# Fitting a nanobody to a Prevotellaceae helicase associated domain

The starting design is a nanobody of 122 residues, modelled against a helicase associated domain-containing protein from Prevotellaceae. Every structure and outcome here comes from computation and has not been checked by experiment.

Target sequence, possibly a single domain of the protein: MTQSERWQMQYGQVMAFIATNHRRPSKYYAEERLLWHWLRRNIKLMSKGELPIERKEKFEALIALDEKYRRVNQFK

Starting nanobody: QVQLQESGGGLVQAGGSLRLSCAASGRTDSIGSYGWFRQAPGKEREFVAAVFVSIDYTYNADSVKGRFTISRDNAKNTVSLQMNSLKPEDTAVYYCAANPKYSINVGDFKYWGQGTQVTVSS

Folding the sequences together gives this model.
């Protein structure tokens, strides 16, 4: 599996997590910790302008989904 | 324990189409993703496509993008691979694979089928 393919699979796992749980993965749960590390790393790369161009659209959609649920949770 | 069984392989002419199916049984509620892999003679197994439970996201390897489509029928516990515009270089044994929910090991899926042969003649 190439590095690009691995990223796409990990993206799918984090997207599925957020879509199912209506929140991002947490470092405080052992089964979520690696997903949390992946998410944190990519947020950092994006903020530095270092996220590869082929990943930007998908990662922005992931962040948008996370922000959508964060706003909903604030009004609960 | 999850079991995977592929079907739909065979001989097809270049430019033709073929549809592979994968039936999943056992503890399928523990599965978070499914994939298709292929292995040609003398080559390492390569990733083809993946689909994820609970989201409308699929990913195809660049070599098959635009030609192959992976899909999932949750009600039937089946995963399909529609293969269009087939080329002789698509000749391989095709494997269905599955991974548990939240799995960290995306490079090596946990469950594997036994494979189905696809042969594309020129």
């Amino acid at each position: 599996m190439t590095q690009s393919e691995r990223w796409q699979m990990q993206y799918g796992q984090v997207m599925a997590f957020i879509a199912t749980n209506h929140r991002r993965p947490s470092k405080y749960y052992a089964e979520e910790r690696l997903l949390w590390h992946w998410l944190r790393r990519n947020i950092k790369l994006m903020s530095k302008g270092e996220l590869p161009i082929e990943r930007k659209e998908k990662f922005e959609a992931l962040i948008a989904l996370d922000e959508k649920y964060r706003r909903v949770n604030q009004f609960k | 324990q999850v079991q995977l069984q592929e079907s739909g392989g065979g001989l097809v002419q270049a430019g033709g189409s073929l549809r592979l199916s994968c039936a999943a049984s056992g503890r399928t509620d523990s599965i978070g993703s499914y994939g298709w892999f292929r292995q040609a003679p003398g080559k390492e197994r390569e990733f083809v496509a993946a689909v994820f439970v609970s989201i409308d996201y699929t990913y195809n390897a660049d070599s098959v993008k635009g030609r192959f489509t992976i899909s999932r029928d949750n009600a039937k516990n089946t995963v399909s691979l529609q293969m269009n515009s087939l080329k002789p270089e698509d000749t391989a044994v095709y494997y269905c694979a599955a991974n548990p929910k939240y799995s960290i090991n995306v490079g090596d899926f946990k469950y594997w089928g036994q494979g189905t042969q696809v042969t594309v003649s020129s």

Numbering runs sequentially along each chain and does not follow an antibody scheme.

The nanobody lies mainly along the helix carrying target residues E5 to N21. Its framework residues F37 and F47 cover the target's M1. From CDR2, F52 and I55 flank the target's G12, Y57 hydrogen bonds to target Q8, and Y59 rests on target E5 and Q8. From CDR3, Y102 and I104 reach target L35 and L34, while the backbone of S103 bonds to target Q13. The target's M9 is surrounded by the binder's F47, A50, F52, V106 and F109.

Each trial makes replacements in the running best, which is initially this design, and is compared with it.

## I55V/Y57F/F109Y

Does I55V/Y57F/F109Y leave predicted affinity intact? No, it drops sharply, and no reliable pose emerges. In CDR2, V55 shortens a side chain that lay on target G12, M15 and A16, and F57 lacks the hydroxyl available for bonding to target Q8. In CDR3, Y109 adds a polar group near target M9. Any of these could be responsible.

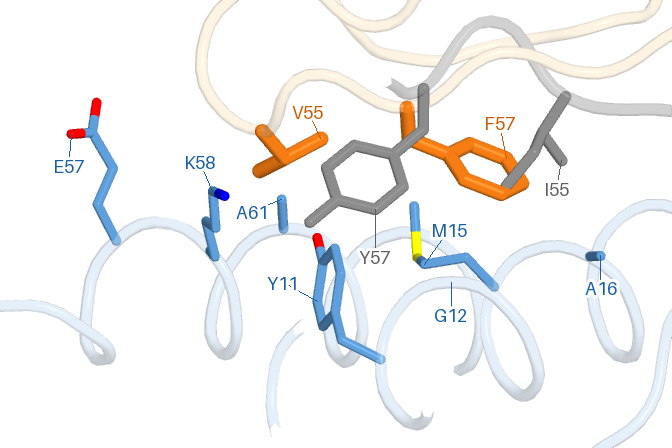
Y57F and I55V are shown near target Y11, G12, M15, A16 and K58, with old side chains gray, new ones orange and target residues blue. Only one of the repeated predictions is pictured each time, with dashes for its possible hydrogen bonds; a bond that most other predictions lack is treated as absent in the text.

## F52Y/Y59H/F109Y

Is the F52Y/Y59H/F109Y variant predicted to outperform the running best at binding? No, it falls far behind, with no trustworthy placement. The binder's F52 and F109 both lay against target M9, and adding hydroxyls may be costly beside that greasy side chain. H59 also offers a smaller, more polar ring to target E5 and Q8.

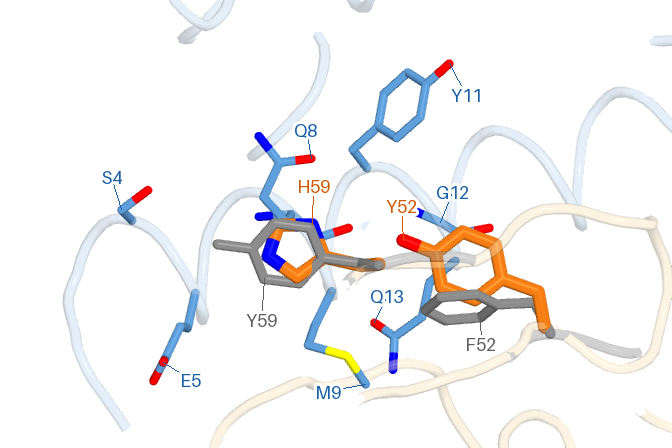
F52Y and Y59H, laid onto the earlier pose, appear with target E5, Q8, M9, G12 and Q13.

## F52I/Y59S/V106W

Would F52I/Y59S/V106W help or hurt the modelled interaction? It would hurt badly, leaving the binding position uncertain. CDR2 gives up the rings that covered target M9, G12 and Q13 and target E5 and Q8. Meanwhile a bulky tryptophan replaces the CDR3 valine that fitted against target R6, M9 and Q10. Gaps and crowding are both plausible causes.

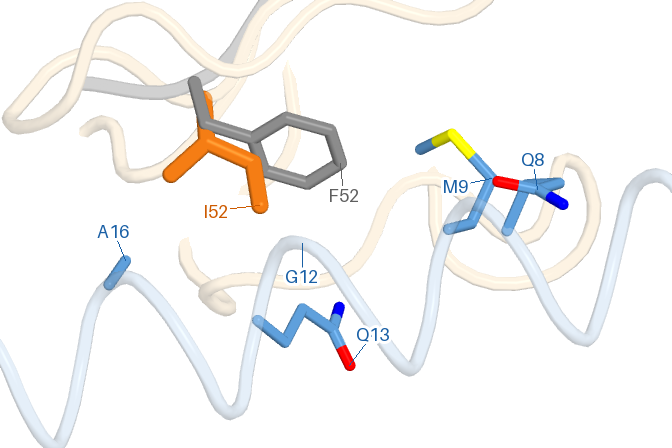
F52I is overlaid on the earlier pose beside target M9, G12 and Q13.

## A50D/F52Y/I55E

True or false: A50D/F52Y/I55E would boost predicted affinity. False; it goes down steeply, and the complex cannot be modelled with confidence. These CDR2 positions presented nonpolar side chains to target M9, G12, M15 and A16. Carboxylates there would probably shed water without finding a compensating charge, though the added hydroxyl at binder position 52 may contribute.

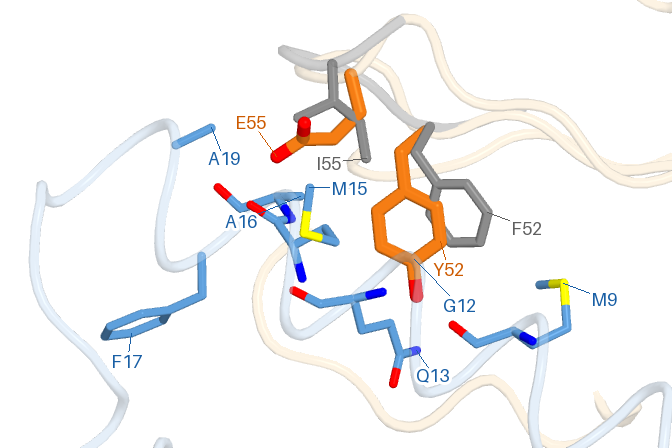
F52Y and I55E, placed on the earlier pose, face target M9, G12, M15 and A16.

## K101P/S103D/G107P

Does K101P/S103D/G107P weaken or strengthen the predicted grip? It strengthens it, and this variant becomes the running best. Within CDR3, position 101 makes no lasting contact before or after, D103 keeps the backbone hydrogen bond to target Q13, and P107 only grazes target R6, much as glycine did. Elsewhere, binder Y57 gains a hydrogen bond to target K58, while binder V106 loses its packing on R6.

These modest shifts do not clearly explain the gain. Prolines restrict the backbone and may hold the loop in a useful shape, but no single replacement can be credited.

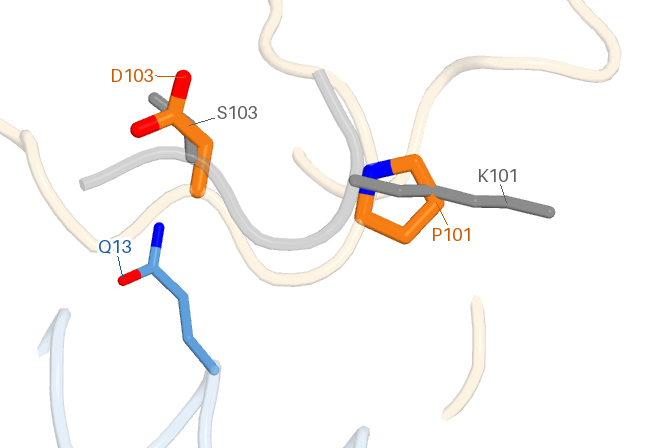
S103D and K101P are shown with target Q13.

## F52I/I55N/N99G

Does predicted affinity survive F52I/I55N/N99G? No, it falls a long way, and no convincing pose remains. The binder loses its ring over target G12 and puts a polar amide where isoleucine met target M15 and A16. Its N99 only brushed target Q13, but glycine there could loosen CDR3.

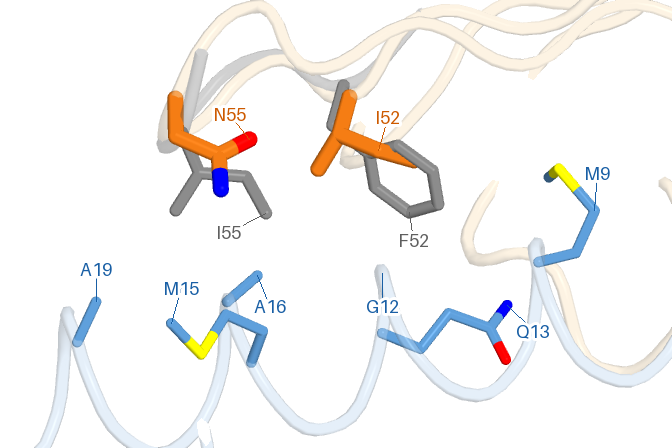
I55N and F52I are superimposed on the earlier pose near target M9, G12, M15 and A16.

## Y57R

Does the Y57R variant beat the running best in predicted binding? No, it does far worse, and this replacement alone is enough to make the pose unreliable. The CDR2 tyrosine hydrogen bonded to target Q8 and K58 while lying on target Y11 and G12. Arginine can donate hydrogen bonds too, but it probably cannot stand in for the ring, and its positive charge may be unwelcome near K58.

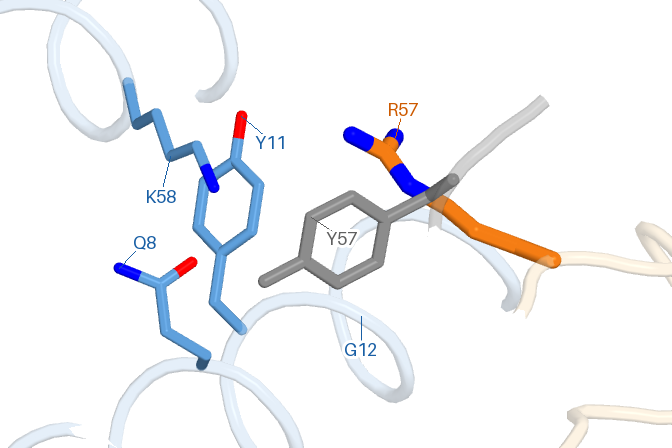
Y57R is shown among target Q8, Y11, G12 and K58.

## I55F

Would I55F help or hurt the computed interaction? It would hurt. The new CDR2 ring keeps isoleucine's contacts with target G12, M15 and A16 and also reaches target Y11, so lost contacts are not the explanation. A rigid ring may simply fit this patch less comfortably. Touching more of the target does not guarantee a better design.

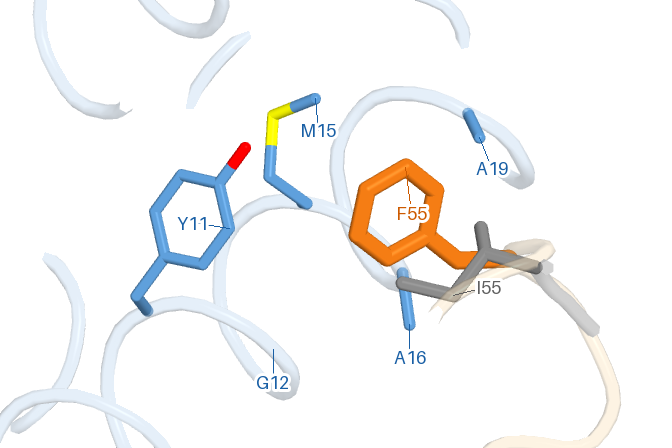
I55F is shown against target Y11, G12, M15 and A16.

## N99L

True or false: N99L would raise predicted affinity. True, it goes up, and L99 joins the running best. The CDR3 asparagine skimmed target Q13, and leucine skims both Q13 and M9. The clearer changes are farther along the loop, where binder Y102 gains a backbone hydrogen bond to Q13 and binder V106 packs against target R6 and Q10. A nonpolar side chain here may help seat the whole loop.

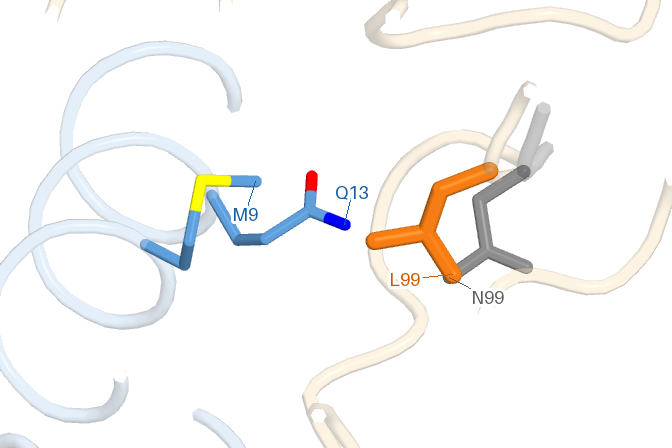
N99L appears beside target M9 and Q13.

## S54K/Y59F/L99V

Is S54K/Y59F/L99V expected to loosen or tighten the binder's hold? It is expected to tighten it, and all three replacements are carried forward. In CDR2, F59 keeps tyrosine's contacts with target E5 and Q8 and adds M9, while K54, like serine, hardly meets target A16 and T20. V99 retains leucine's light touch on target M9 and Q13.

Binder Y57 now packs on Q8 but loses its hydrogen bonds to the Q8 backbone and to target K58, and binder A50 eases off M9. A hydroxyl-free ring beside methionine is a plausible benefit, although the trial does not isolate it.

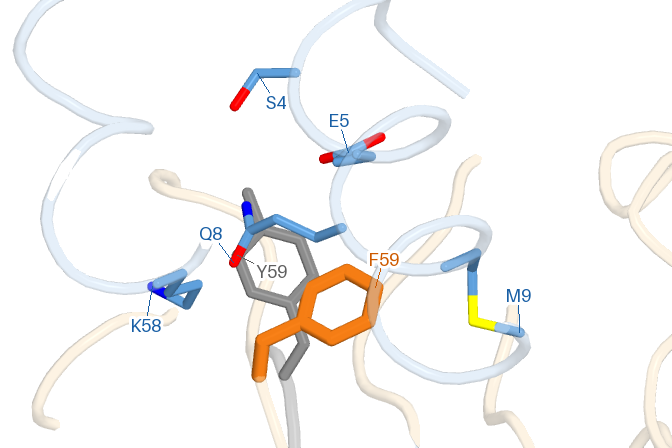
Y59F is shown with target E5, Q8 and M9.

## S33A/F52R/D103G

Does S33A/F52R/D103G preserve predicted affinity? No, the loss is large, and the binder finds no dependable position. Its S33, in CDR1, scarcely reached target M9. The likelier problems are R52, which brings a charge to the snug site over target M9 and G12, and G103, which may relax the backbone that bonded to target Q13.

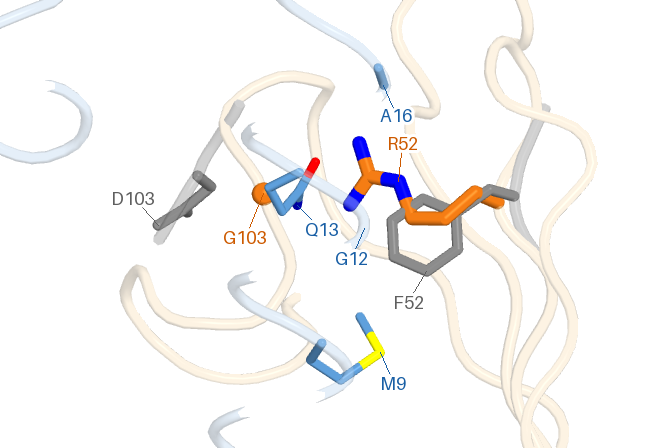
F52R and D103G, laid onto the earlier pose, are drawn with target M9, G12, Q13 and A16.

## A50L/F52M/Y102W

Is A50L/F52M/Y102W modelled to bind better than the running best? No, it underperforms by a wide margin. In CDR2, L50 packs on target M9 more fully than alanine did, but M52 loses M9, keeping only target G12 and Q13. In CDR3, W102 still covers target A16, F17 and L35, yet the backbone bonds from binder positions 100 and 102 to Q13 disappear.

Binder Y57 also trades its bond with the side chain of target Q8 for one with the backbone. The interface seems to shift at the expense of CDR3's anchoring.

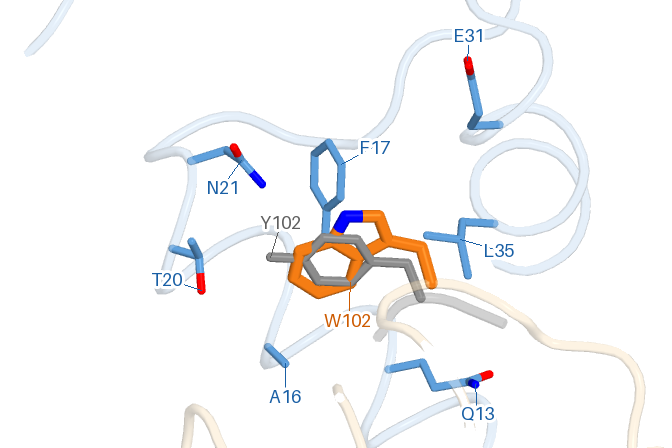
Y102W is shown near target Q13, A16, F17 and L35.

## F52L/F59T/I104S

Would F52L/F59T/I104S help or hurt predicted binding? It would hurt greatly, with no credible pose. The CDR2 rings that met target M9 both give way to smaller side chains. In CDR3, a small polar serine replaces the isoleucine nestled among target Q10, L34, L35 and W38. Together, these changes probably remove too much nonpolar packing.

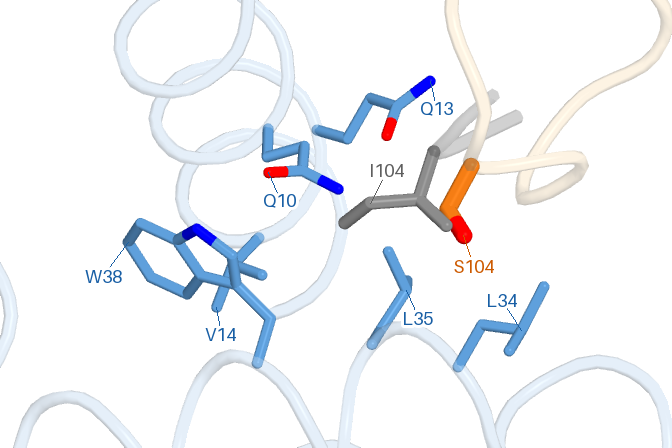
I104S is shown beside target Q10, L34, L35 and W38.

## Y57L/D103L/I104Y

True or false: Y57L/D103L/I104Y would improve computed affinity. False; it declines severely. Binder L57 holds on to target Y11 but loses Q8, G12 and K58. Binder Y104 leaves the site formed by target Q10, L34, L35 and W38 and rests on Q13 instead, perhaps because it is too large. The backbone bonds to Q13 from binder positions 100, 102 and 103 all vanish, suggesting that CDR3 is displaced.

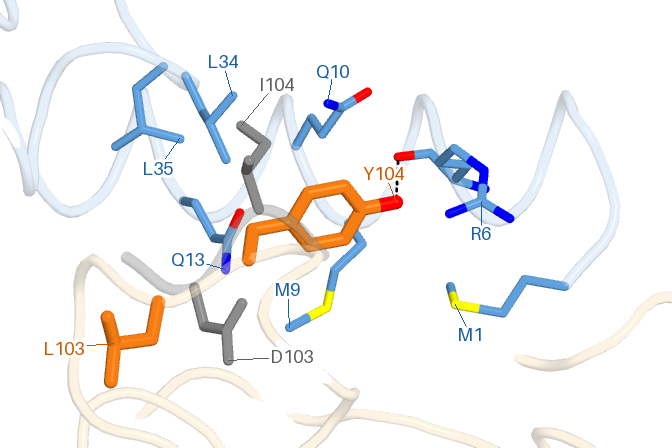
I104Y and D103L appear with target Q10, Q13, L34 and L35.

## Y57G/Y102L/I104P

Does Y57G/Y102L/I104P weaken or strengthen the modelled grip? It weakens it drastically, and the pose is unresolved. Binder G57 has no side chain to offer target Q8 and Y11, and L102 removes the ring that lay on target A16, F17 and L35. P104 both shortens the reach toward target W38 and constrains the loop. Their separate effects are unknown.

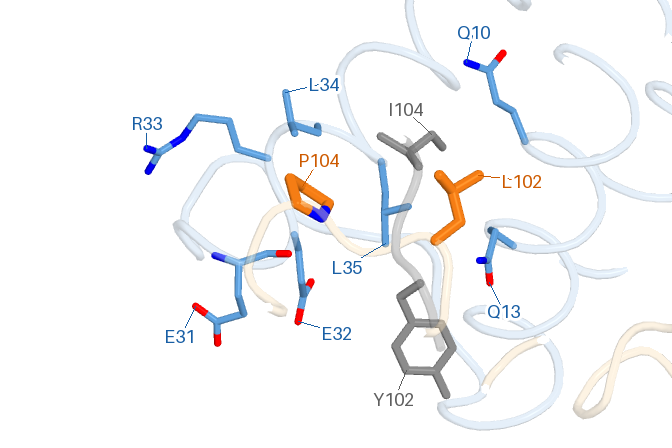
Y102L and I104P are overlaid on the earlier pose near target Q10, Q13, L34 and L35.

## I55V/F59S/D103E

Does I55V/F59S/D103E leave expected affinity intact? No, it drops heavily. Binder V55 keeps target M15 and A16 but no longer reaches G12. Binder S59 gains a hydrogen bond to target Q8 while giving up E5 and M9, and binder Y57 shifts its bond from the Q8 side chain to the backbone. Binder E103 keeps the backbone bond to target Q13, although binder P100 loses its own. The new polar contact apparently cannot make up for what is lost.

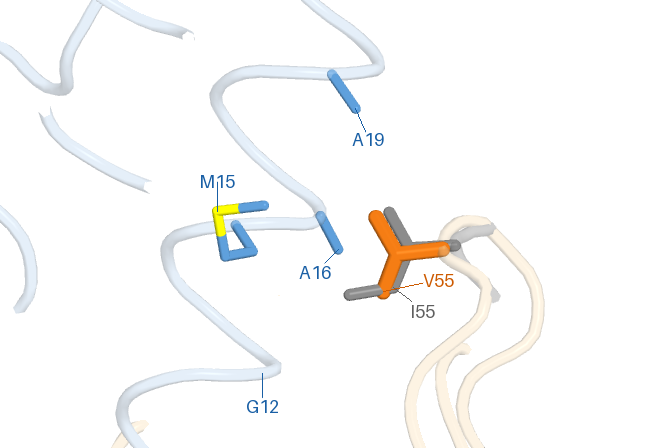
I55V is shown near target G12, M15 and A16.

## The resulting design

The best design overall comes from the S54K/Y59F/L99V trial and differs from the start by S54K/Y59F/N99V/K101P/S103D/G107P. It is predicted to bind far better than the start, with a confidently modelled interface.

Final nanobody: QVQLQESGGGLVQAGGSLRLSCAASGRTDSIGSYGWFRQAPGKEREFVAAVFVKIDYTFNADSVKGRFTISRDNAKNTVSLQMNSLKPEDTAVYYCAAVPPYDINVPDFKYWGQGTQVTVSS

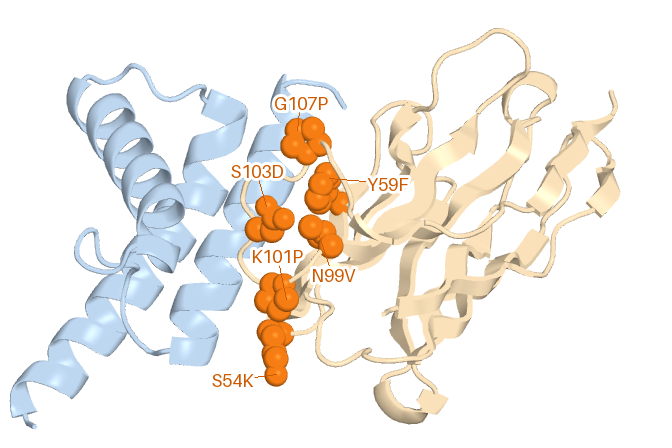
The whole final complex shows the target in pale blue and the binder in pale orange, with side chains that differ from the start as orange spheres.

## What this target wants

The predictions favor close, mostly nonpolar cover for the helix around target M9 and G12. Glycine leaves the helix backbone accessible, which probably suits the binder's flat F52 and Y57, with the branched I55 alongside. Y57 also bonds to target Q8. Every variant that alters F52 fares far worse, though always with other replacements present. Binder F59, V106 and F109 complete the cover of M9, while framework F37 and F47 rest on target M1.

In CDR3, they favor an aromatic Y102 against target A16, F17 and L35, and an aliphatic I104 against target L34, L35 and W38. The backbones of binder P100, Y102 and D103 should stay within bonding reach of target Q13. The gains come largely alongside changes to supporting positions: a nonpolar residue at 99 and, as a group, P101, D103 and P107.

The clearest things to avoid are arginine at binder position 57 and phenylalanine at 55, each unfavorable on its own. The combined trials also argue, less directly, against putting charges on the target's M9 to A16 patch, shrinking the binder's interface rings, or disturbing CDR3's hold on target Q13.